# Mutations in a nanobody directed against bacterial aldoketomutase

Target, bacterial aldoketomutase: MSMKAKRLLHTRLRISNLEESIKFFTQVLGMNVVRQTKSPRGSVLTFLRIAGSEEEIELCYYPESGKVDVPPDLIHLAFEVDNLEQFGIHSSKLGYPFSDGPTITSSGTKFAFIDGPDGYEIELIERKENDSI

Starting nanobody, numbered sequentially along the chain: QVQLQESGGGLVQAGGSLRLSCAASGQTDSISAMGWFRQAPGKEREFVALIWLIVSLPYYADSVQGRFTISRDNAETTVYLQMNSLKPEDTAVYYCAALEFGLDPRREGFKYWGQGTQVTVSS

This is the structural model for those sequences.
Amino acid sequence: MSMKAKRLLHTRLRISNLEESIKFFTQVLGMNVVRQTKSPRGSVLTFLRIAGSEEEIELCYYPESGKVDVPPDLIHLAFEVDNLEQFGIHSSKLGYPFSDGPTITSSGTKFAFIDGPDGYEIELIERKENDSI
Amino acid sequence: QVQLQESGGGLVQAGGSLRLSCAASGQTDSISAMGWFRQAPGKEREFVALIWLIVSLPYYADSVQGRFTISRDNAETTVYLQMNSLKPEDTAVYYCAALEFGLDPRREGFKYWGQGTQVTVSS
């Protein structure tokens, strides 16, 4: 028996607007809704996943807790993309231009940021081909 | 606990349109999604479309994308499948299905099923 966690299963994000947030994660990031539920106190919980990954994002909509406004530099989520320039064109058309970058590191990795709904920062990373260890 | 009643099947010529309906009754406020599956003779049942009810978010199989539209009636727990540009290969029994809150349809499947309605597309 191992005394370590086995997997990161999900990250919960509290959100202000359910439709806007689902649209962002499904249309900009290409995630799919995989289940929804309600908590006993009335929170609407929406779970999303990217094909090929097991980790999920859990959106928690609970209007009684008020508007969500994530401060800068508190947290971000990073997603790998195949082509950062083409992703930037795609996300800009949907109303989410890069908020920082693009930047190219000395190793040739490209990255940029977008600001998601409620101020959730998203990092987008294009790795070089054969960049696996 | 949840009963599903399909209607709207029938015979239609290729290129035509048909609209299926599925009304849910019983404990319908515990349903997170409703959808459609189909089974052609000699084939396994396959996914066609689903709609997540809280936000009316639709998903489609690749084979029907752009031709079929799933929608819902906000006043009743009823979903519709508008099938346009029908092809002979769309011929199948179409089943309505419903998913309880908290379940992942890809891991756990749908719990509630209708009896099916025949759709036949002639050339």
């Amino acid at each position: 028996m191992s005394m370590k966690a086995k997997r990161l299963l999900h990250t919960r994000l509290r959100i202000s607007n359910l439709e806007e947030s689902i649209k962002f994660f499904t249309q900009v990031l290409g995630m799919n809704v995989v289940r929804q539920t309600k908590s006993p106190r009335g929170s609407v919980l929406t779970f999303l996943r990217i094909a090929g990954s097991e980790e999920e994002i859990e959106l928690c909509y609970y209007p009684e807790s008020g508007k969500v406004d994530v401060p800068p530099d508190l947290i971000h989520l990073a997603f790998e993309v195949d082509n950062l320039e083409q992703f930037g064109i795609h996300s800009s058309k949907l109303g989410y231009p890069f908020s920082d970058g693009p930047t190219i590191t000395s190793s040739g990795t490209k990255f940029a940021f977008i600001d998601g709904p409620d101020g959730y920062e998203i990092e987008l990373i294009e790795r070089k081909e054969n960049d696996s260890i | 606990q949840v009963q599903l009643q399909e209607s709207g099947g029938g015979l239609v010529q290729a290129g035509g349109s048909l609209r299926l309906s599925c009304a849910a009754s019983g404990q319908t406020d515990s349903i997170s999604a409703m959808g459609w599956f189909r089974q052609a003779p000699g084939k396994e049942r396959e996914f066609v479309a689903l709609i997540w009810l809280i936000v009316s978010l639709p998903y489609y199989a690749d084979s029907v994308q752009g031709r079929f539209t799933i929608s819902r009636d906000n006043a009743e727990t009823t979903v519709y499948l508008q099938m346009n540009s029908l092809k002979p290969e769309d011929t199948a029994v179409y089943y309505c299905a419903a998913l309880e809150f908290g379940l992942d349809p890809r891991r756990e499947g749908f719990k509630y099923w209708g009896q099916g309605t025949q759709v036949t597309v002639s050339s």

All structures and binding changes described here are computational predictions, not experimental observations.

## 1. S32N

The binder's S32, in CDR1, only grazes target Q36. Should the binder carry S32N, its predicted affinity will fall. The mutant cannot be placed reliably on the target, so its contacts offer no explanation. The starting design remains the parent sequence, the best design so far and the basis for the next mutant.

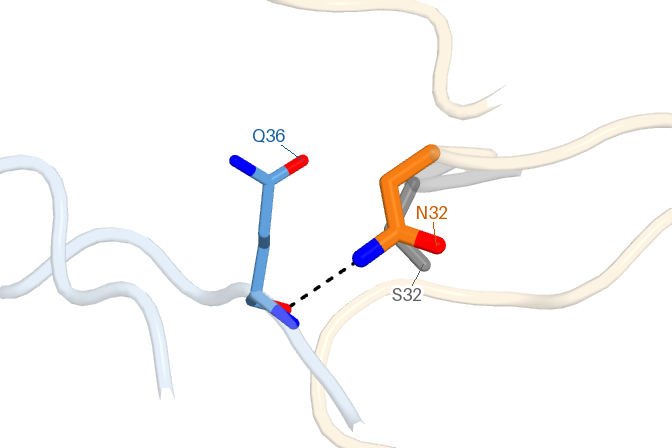
S32N beside target Q36, with the old side chain in gray, the new one in orange and the target in blue. These views use one predicted model apiece and draw its polar contacts as dashes; a bond that most other predictions lack is treated as absent in the text.

## 2. Y59W/G102V

In CDR2, Y59 rests against target N32 and hydrogen-bonds to the backbone of V33. In CDR3, G102 shares a backbone hydrogen bond with target Q36. If Y59W/G102V is introduced, binding is predicted to be impaired.

No dependable binding mode emerges. A branched valine might disturb the backbone pairing, or tryptophan might fit poorly beside N32, but the two effects cannot be separated. Neither mutation is kept.

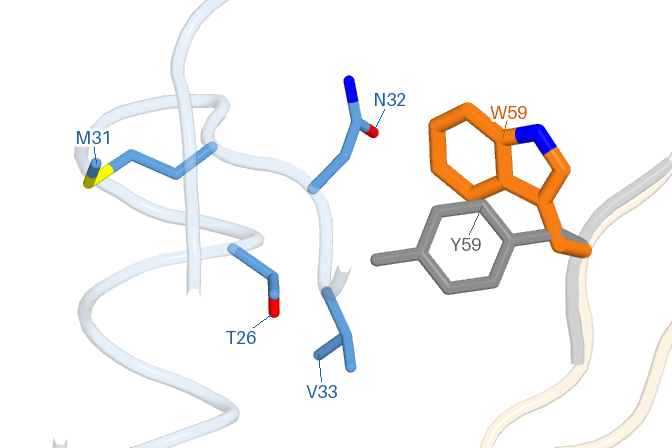
Y59W, superimposed on the parent's pose, near target T26, M31, N32 and V33.

## 3. D104Y/P105I

D104 in CDR3 contacts target V34 and forms a salt bridge with R49, but also lies near the like-charged E56. Its neighbor P105 just reaches V34. In silico, D104Y/P105I should raise affinity, and this mutant becomes the parent sequence.

Y104 lies against target V34, R35 and E56 and hydrogen-bonds to E56, while I105 packs against V34 and bonds to its backbone. Elsewhere in the binder, F101 gains contact with target Q36, R107 is no longer close to the like-charged target R49, and Y59 loses its packing and hydrogen bond.

Both mutations plausibly contribute. Tyrosine gives up the salt bridge but replaces a repulsion with a hydrogen bond, and removing proline provides a backbone NH that can pair with the target's strand.

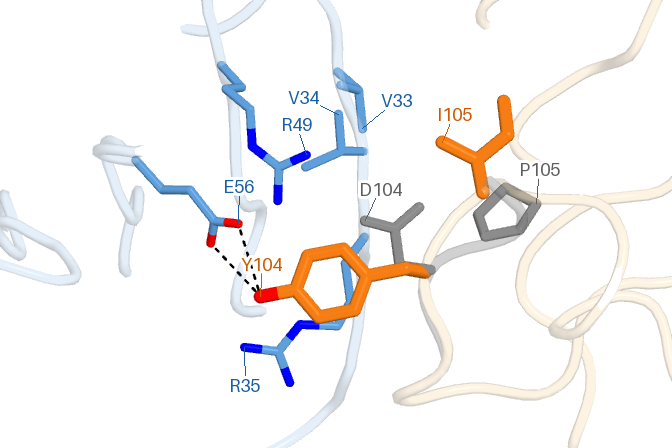
D104Y/P105I with target V33, V34, R35, R49 and E56.

## 4. Y104F

Y104F removes only the hydroxyl from the tyrosine that covers target V34, R35 and E56 and hydrogen-bonds to E56. According to the model, it likely diminishes binding greatly. The mutant has no well-defined position on the target. Because the ring is preserved, the loss points to the hydroxyl, probably through its bond to E56 and its compatibility with charged surroundings. Y104 is retained.

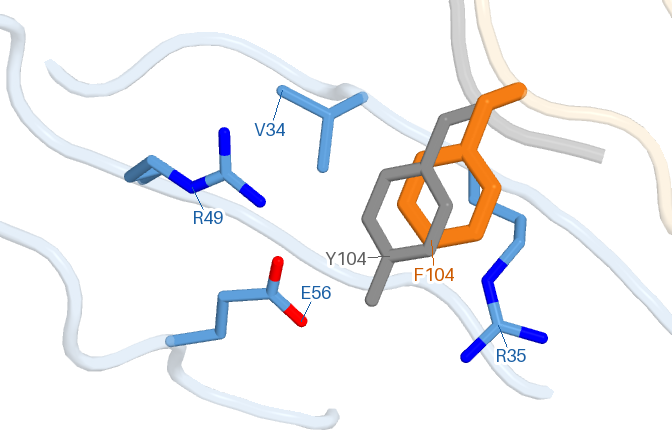
Y104F with target V34, R35, R49 and E56.

## 5. Y59L/Y104M

The binder's Y59 now only brushes target N32, whereas Y104 engages V34, R35 and E56. The Y59L/Y104M form is predicted to perform far worse than the parent sequence and is set aside.

No reliable complex is obtained. Methionine lacks both the ring and the hydroxyl, and the Y104F result suggests that this could account for the decline, although Y59L may contribute.

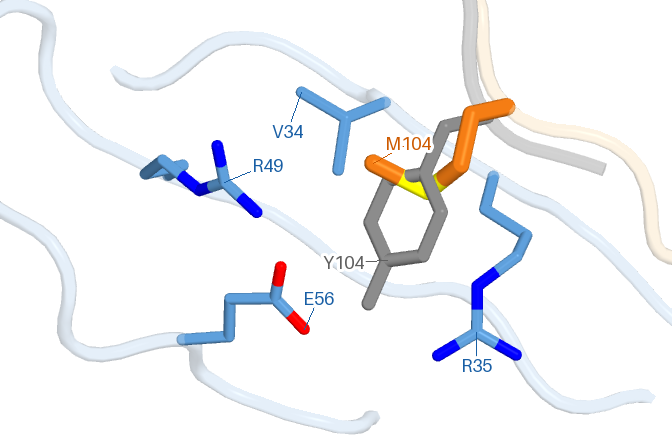
Y104M with target V34, R35, R49 and E56.

## 6. F101W

F101 in CDR3 lies along the target strand residues Q36, T37 and K38. Should the binder carry F101W, its computed affinity will rise. W101 keeps these contacts and also reaches target V44, while the binder's I54 gains packing against target L18. The larger indole probably covers this surface more fully than a phenyl ring does. F101W is carried forward.

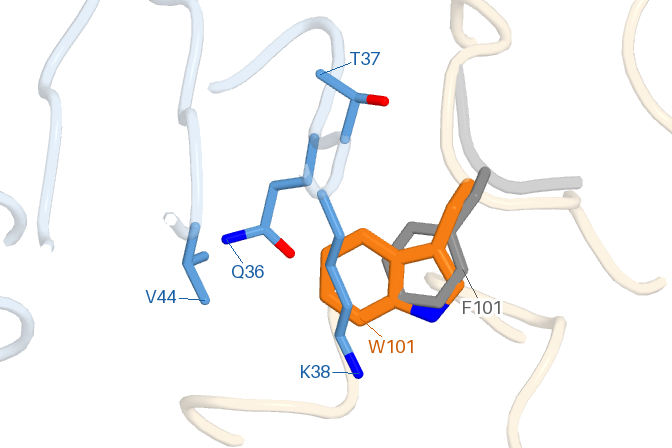
F101W with target Q36, T37, K38 and V44.

## 7. L103F/I105A

In CDR3, L103 skims target V34 and R35, and I105 meets V34 through both packing and a backbone hydrogen bond. If L103F/I105A is introduced, the prediction is improved binding, and both mutations enter the parent sequence.

F103 makes only light contact with target V34, R35 and Q36. A105 keeps the backbone bond but loses the packing, and Y104 loses a hydrogen bond to target R35. These changes do not explain the gain, though they suggest that the backbone matters more than side-chain bulk at position 105.

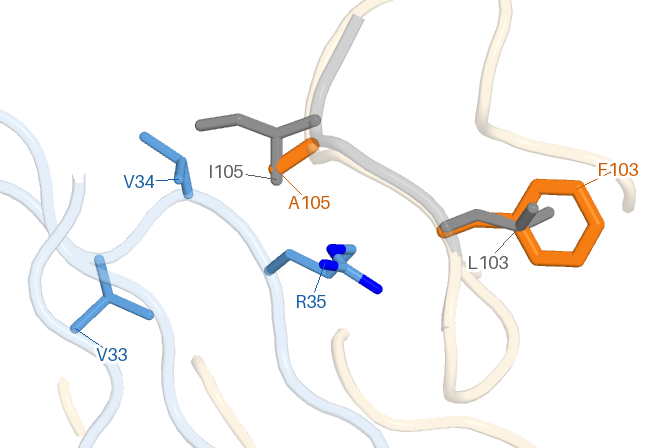
L103F/I105A with target V33, V34 and R35.

## 8. G102S/A105V

The binder's G102 and A105 pair with the backbone of target Q36 and V34, respectively. In silico, G102S/A105V should lower affinity.

Both backbone bonds survive, S102 adds a hydrogen bond to target T37, and V105 packs against V34, so the decline occurs despite added contacts. One possibility, consistent with Y59W/G102V, is that the loop needs glycine's conformational freedom, but neither mutant isolates that position. The parent sequence is unchanged.

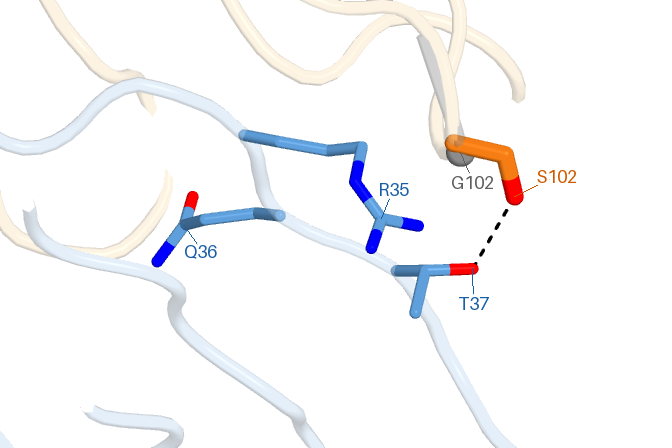
G102S with target R35, Q36 and T37.

## 9. Y59K

Y59K places a flexible, positively charged side chain where the binder's tyrosine makes marginal contact with target N32. According to the model, it likely has little or no effect on binding. K59 touches N32 just as lightly, suggesting that this position contributes little in the current interface. Y59 stays.

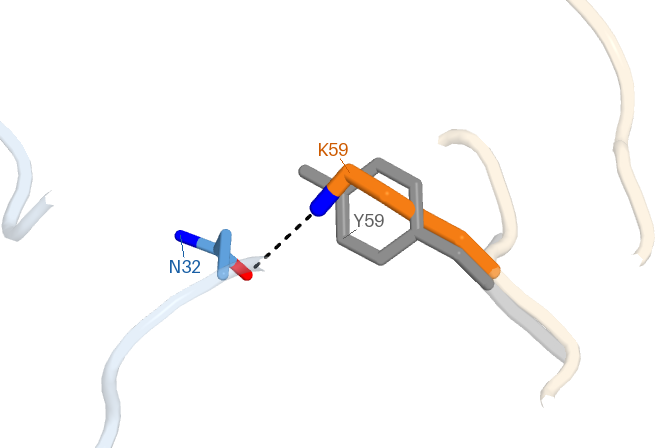
Y59K beside target N32.

## 10. S32H/Y104S

The binder's S32 sits at the fringe of target Q36, while Y104 spans V34, R35 and E56. The S32H/Y104S form is expected to perform far worse than the parent sequence and is not retained.

Its placement on the target is uncertain. Serine has a hydroxyl but is probably too short to reproduce tyrosine's packing or its reach to E56. S32H may add to the loss, since S32N alone is unfavorable.

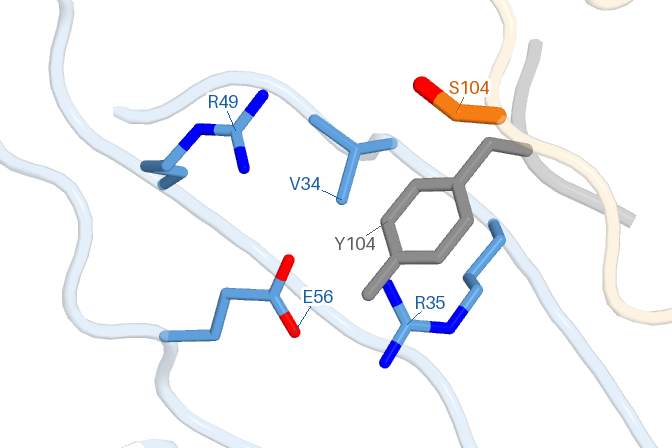
Y104S with target V34, R35, R49 and E56.

## 11. I54Y

I54 in CDR2 contacts L18 on a target helix and V44 on a strand. Should the binder carry I54Y, its modelled affinity will rise. Y54 has the same partners, so no new contact accounts for the gain, although a broad ring may cover these hydrophobic residues better. I54Y joins the parent sequence.

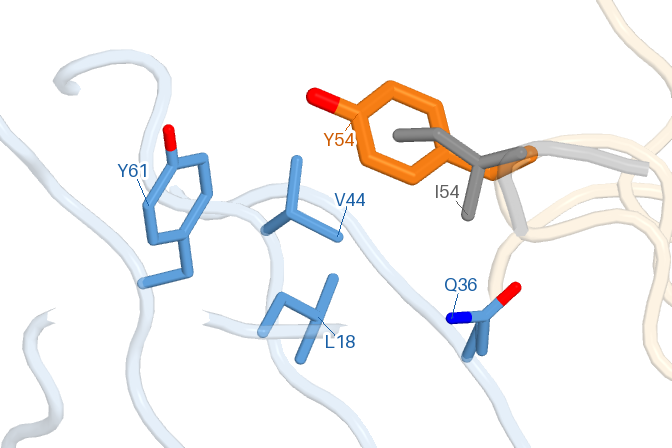
I54Y with target L18, Q36, V44 and Y61.

## 12. F103Y/G109Q

F103 lightly touches target V34, R35 and Q36, and G109, further along CDR3, has no persistent target contact. If F103Y/G109Q is introduced, predicted binding is essentially unchanged.

Y103 keeps the same faint contacts, and Q109 finds no stable partner, which may explain the neutral result. The binder's Y59 gains packing against target V33 and a hydrogen bond to its backbone, without evident net benefit. Neither mutation is adopted.

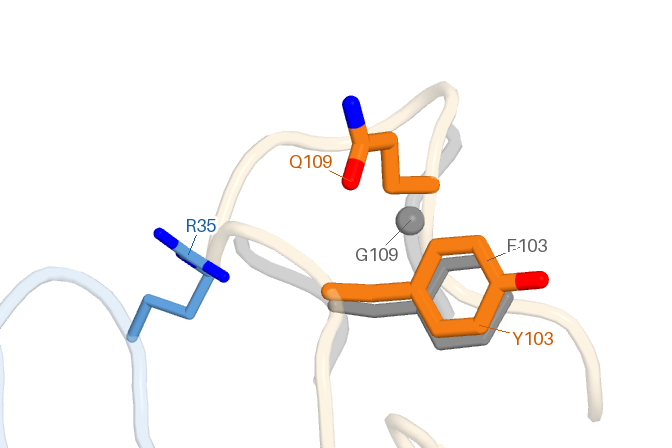
F103Y/G109Q with target R35.

## 13. F103Y/Y104Q

This mutant alters both the lightly engaged F103 and the adjacent Y104, which packs against target V34, R35 and E56. In silico, F103Y/Y104Q should lower affinity, and the parent sequence stands.

Y103 grazes V34 and R35. Q104 packs only against R35, with no hydrogen bond to E56. Since F103Y is tolerated in the preceding mutant, the losses at position 104 are the likelier cause.

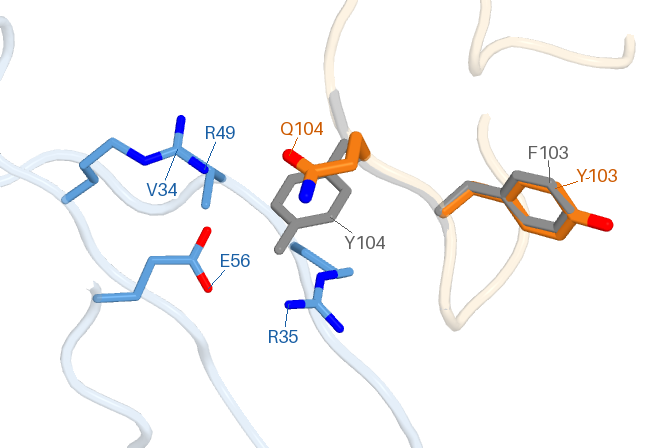
F103Y/Y104Q with target V34, R35, R49 and E56.

## 14. F103Y

On its own, F103Y adds a hydroxyl to the ring that skirts target V34, R35 and Q36. According to the model, it likely leaves binding about the same. The contacts remain slight, and the hydroxyl appears to find no useful partner. This supports attributing the previous decline to Y104Q. F103 is kept.

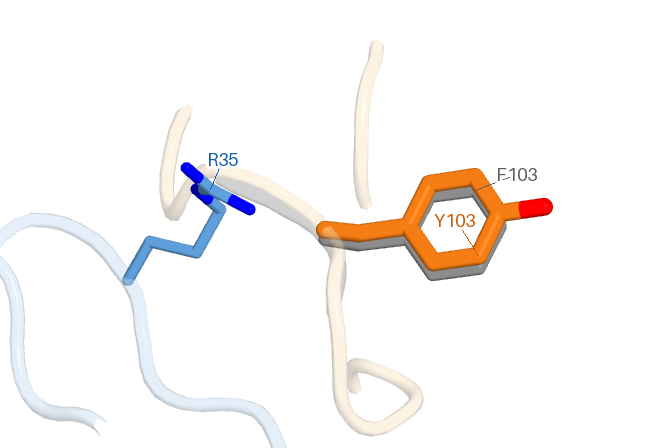
F103Y beside target R35.

## 15. W101R/F103Y

The binder's W101 covers target Q36, T37, K38 and V44, while F103 is peripheral. The W101R/F103Y form is predicted to perform far worse than the parent sequence and is discarded.

R101 packs only against T37, and Y103 brushes V34 and R35. The binder's Y54 loses target L18 and gains Q36 and K38, while S32 settles against Q36. As F103Y alone is neutral, W101R is the probable cause. Arginine lacks the indole's broad surface and may be repelled by target K38.

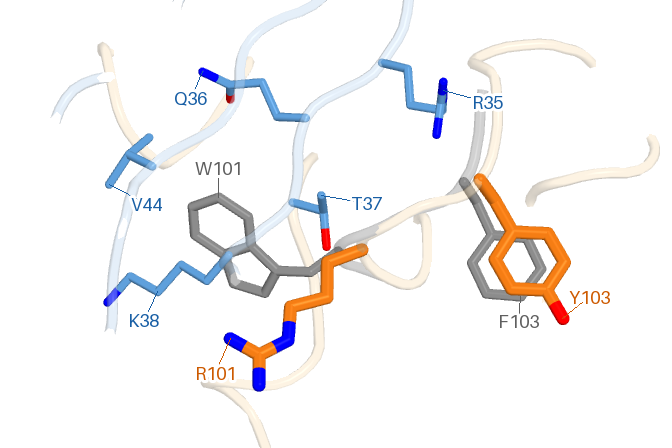
W101R/F103Y with target R35, Q36, T37, K38 and V44.

## 16. I31L

I31 in CDR1 makes no lasting contact with the target. Should the binder carry I31L, its predicted affinity will hold steady. L31 is similarly unengaged, and a conservative exchange outside the interface presumably alters little. The mutation is not carried forward.

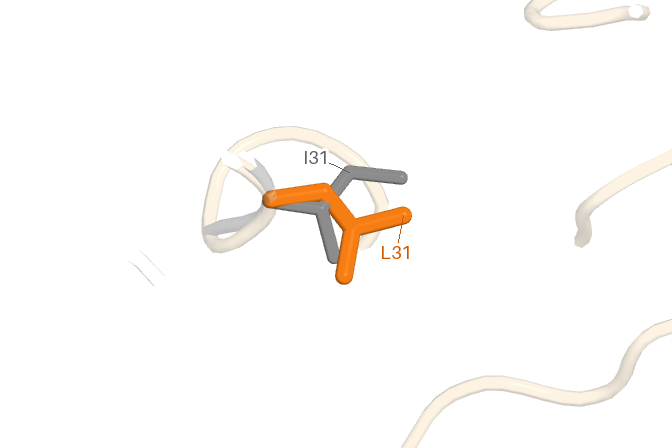
I31L, with no target residue near enough to be shown.

## Final design and interface preferences

The best design is mutant 11, which carries I54Y/F101W/L103F/D104Y/P105A relative to the start. It is predicted to bind far better than the starting nanobody, and its interface is modelled with confidence.

Final sequence: QVQLQESGGGLVQAGGSLRLSCAASGQTDSISAMGWFRQAPGKEREFVALIWLYVSLPYYADSVQGRFTISRDNAETTVYLQMNSLKPEDTAVYYCAALEWGFYARREGFKYWGQGTQVTVSS

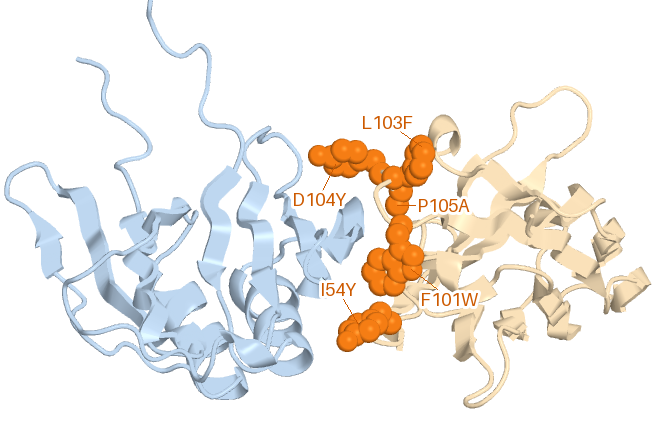
The final complex, with the target in pale blue, the binder in pale orange and the side chains that differ from the start as orange spheres.

The predictions favor a CDR3 that pairs with the target's strand through the backbones of G102 and A105, bonded to Q36 and V34, and covers it with large aromatic side chains. Tryptophan is preferred at position 101, over target Q36, T37, K38 and V44. Tyrosine is preferred at 104, with its ring against target V34 and R35 and its hydroxyl available to E56.

In CDR2, the favored design presents aromatic and aliphatic side chains. W52 lies along target V33 to Q36, Y54 meets L18 and V44, V55 meets L18 and I22, and L57 meets V33. The binder's periphery is more permissive, accepting tyrosine or lysine at 59, phenylalanine or tyrosine at 103, and isoleucine or leucine at 31.

The predictions argue against replacing Y104, even with phenylalanine, and against arginine at 101 or asparagine at 32. Glycine at 102 and alanine at 105 also appear safer than larger residues, although that inference rests only on paired mutations.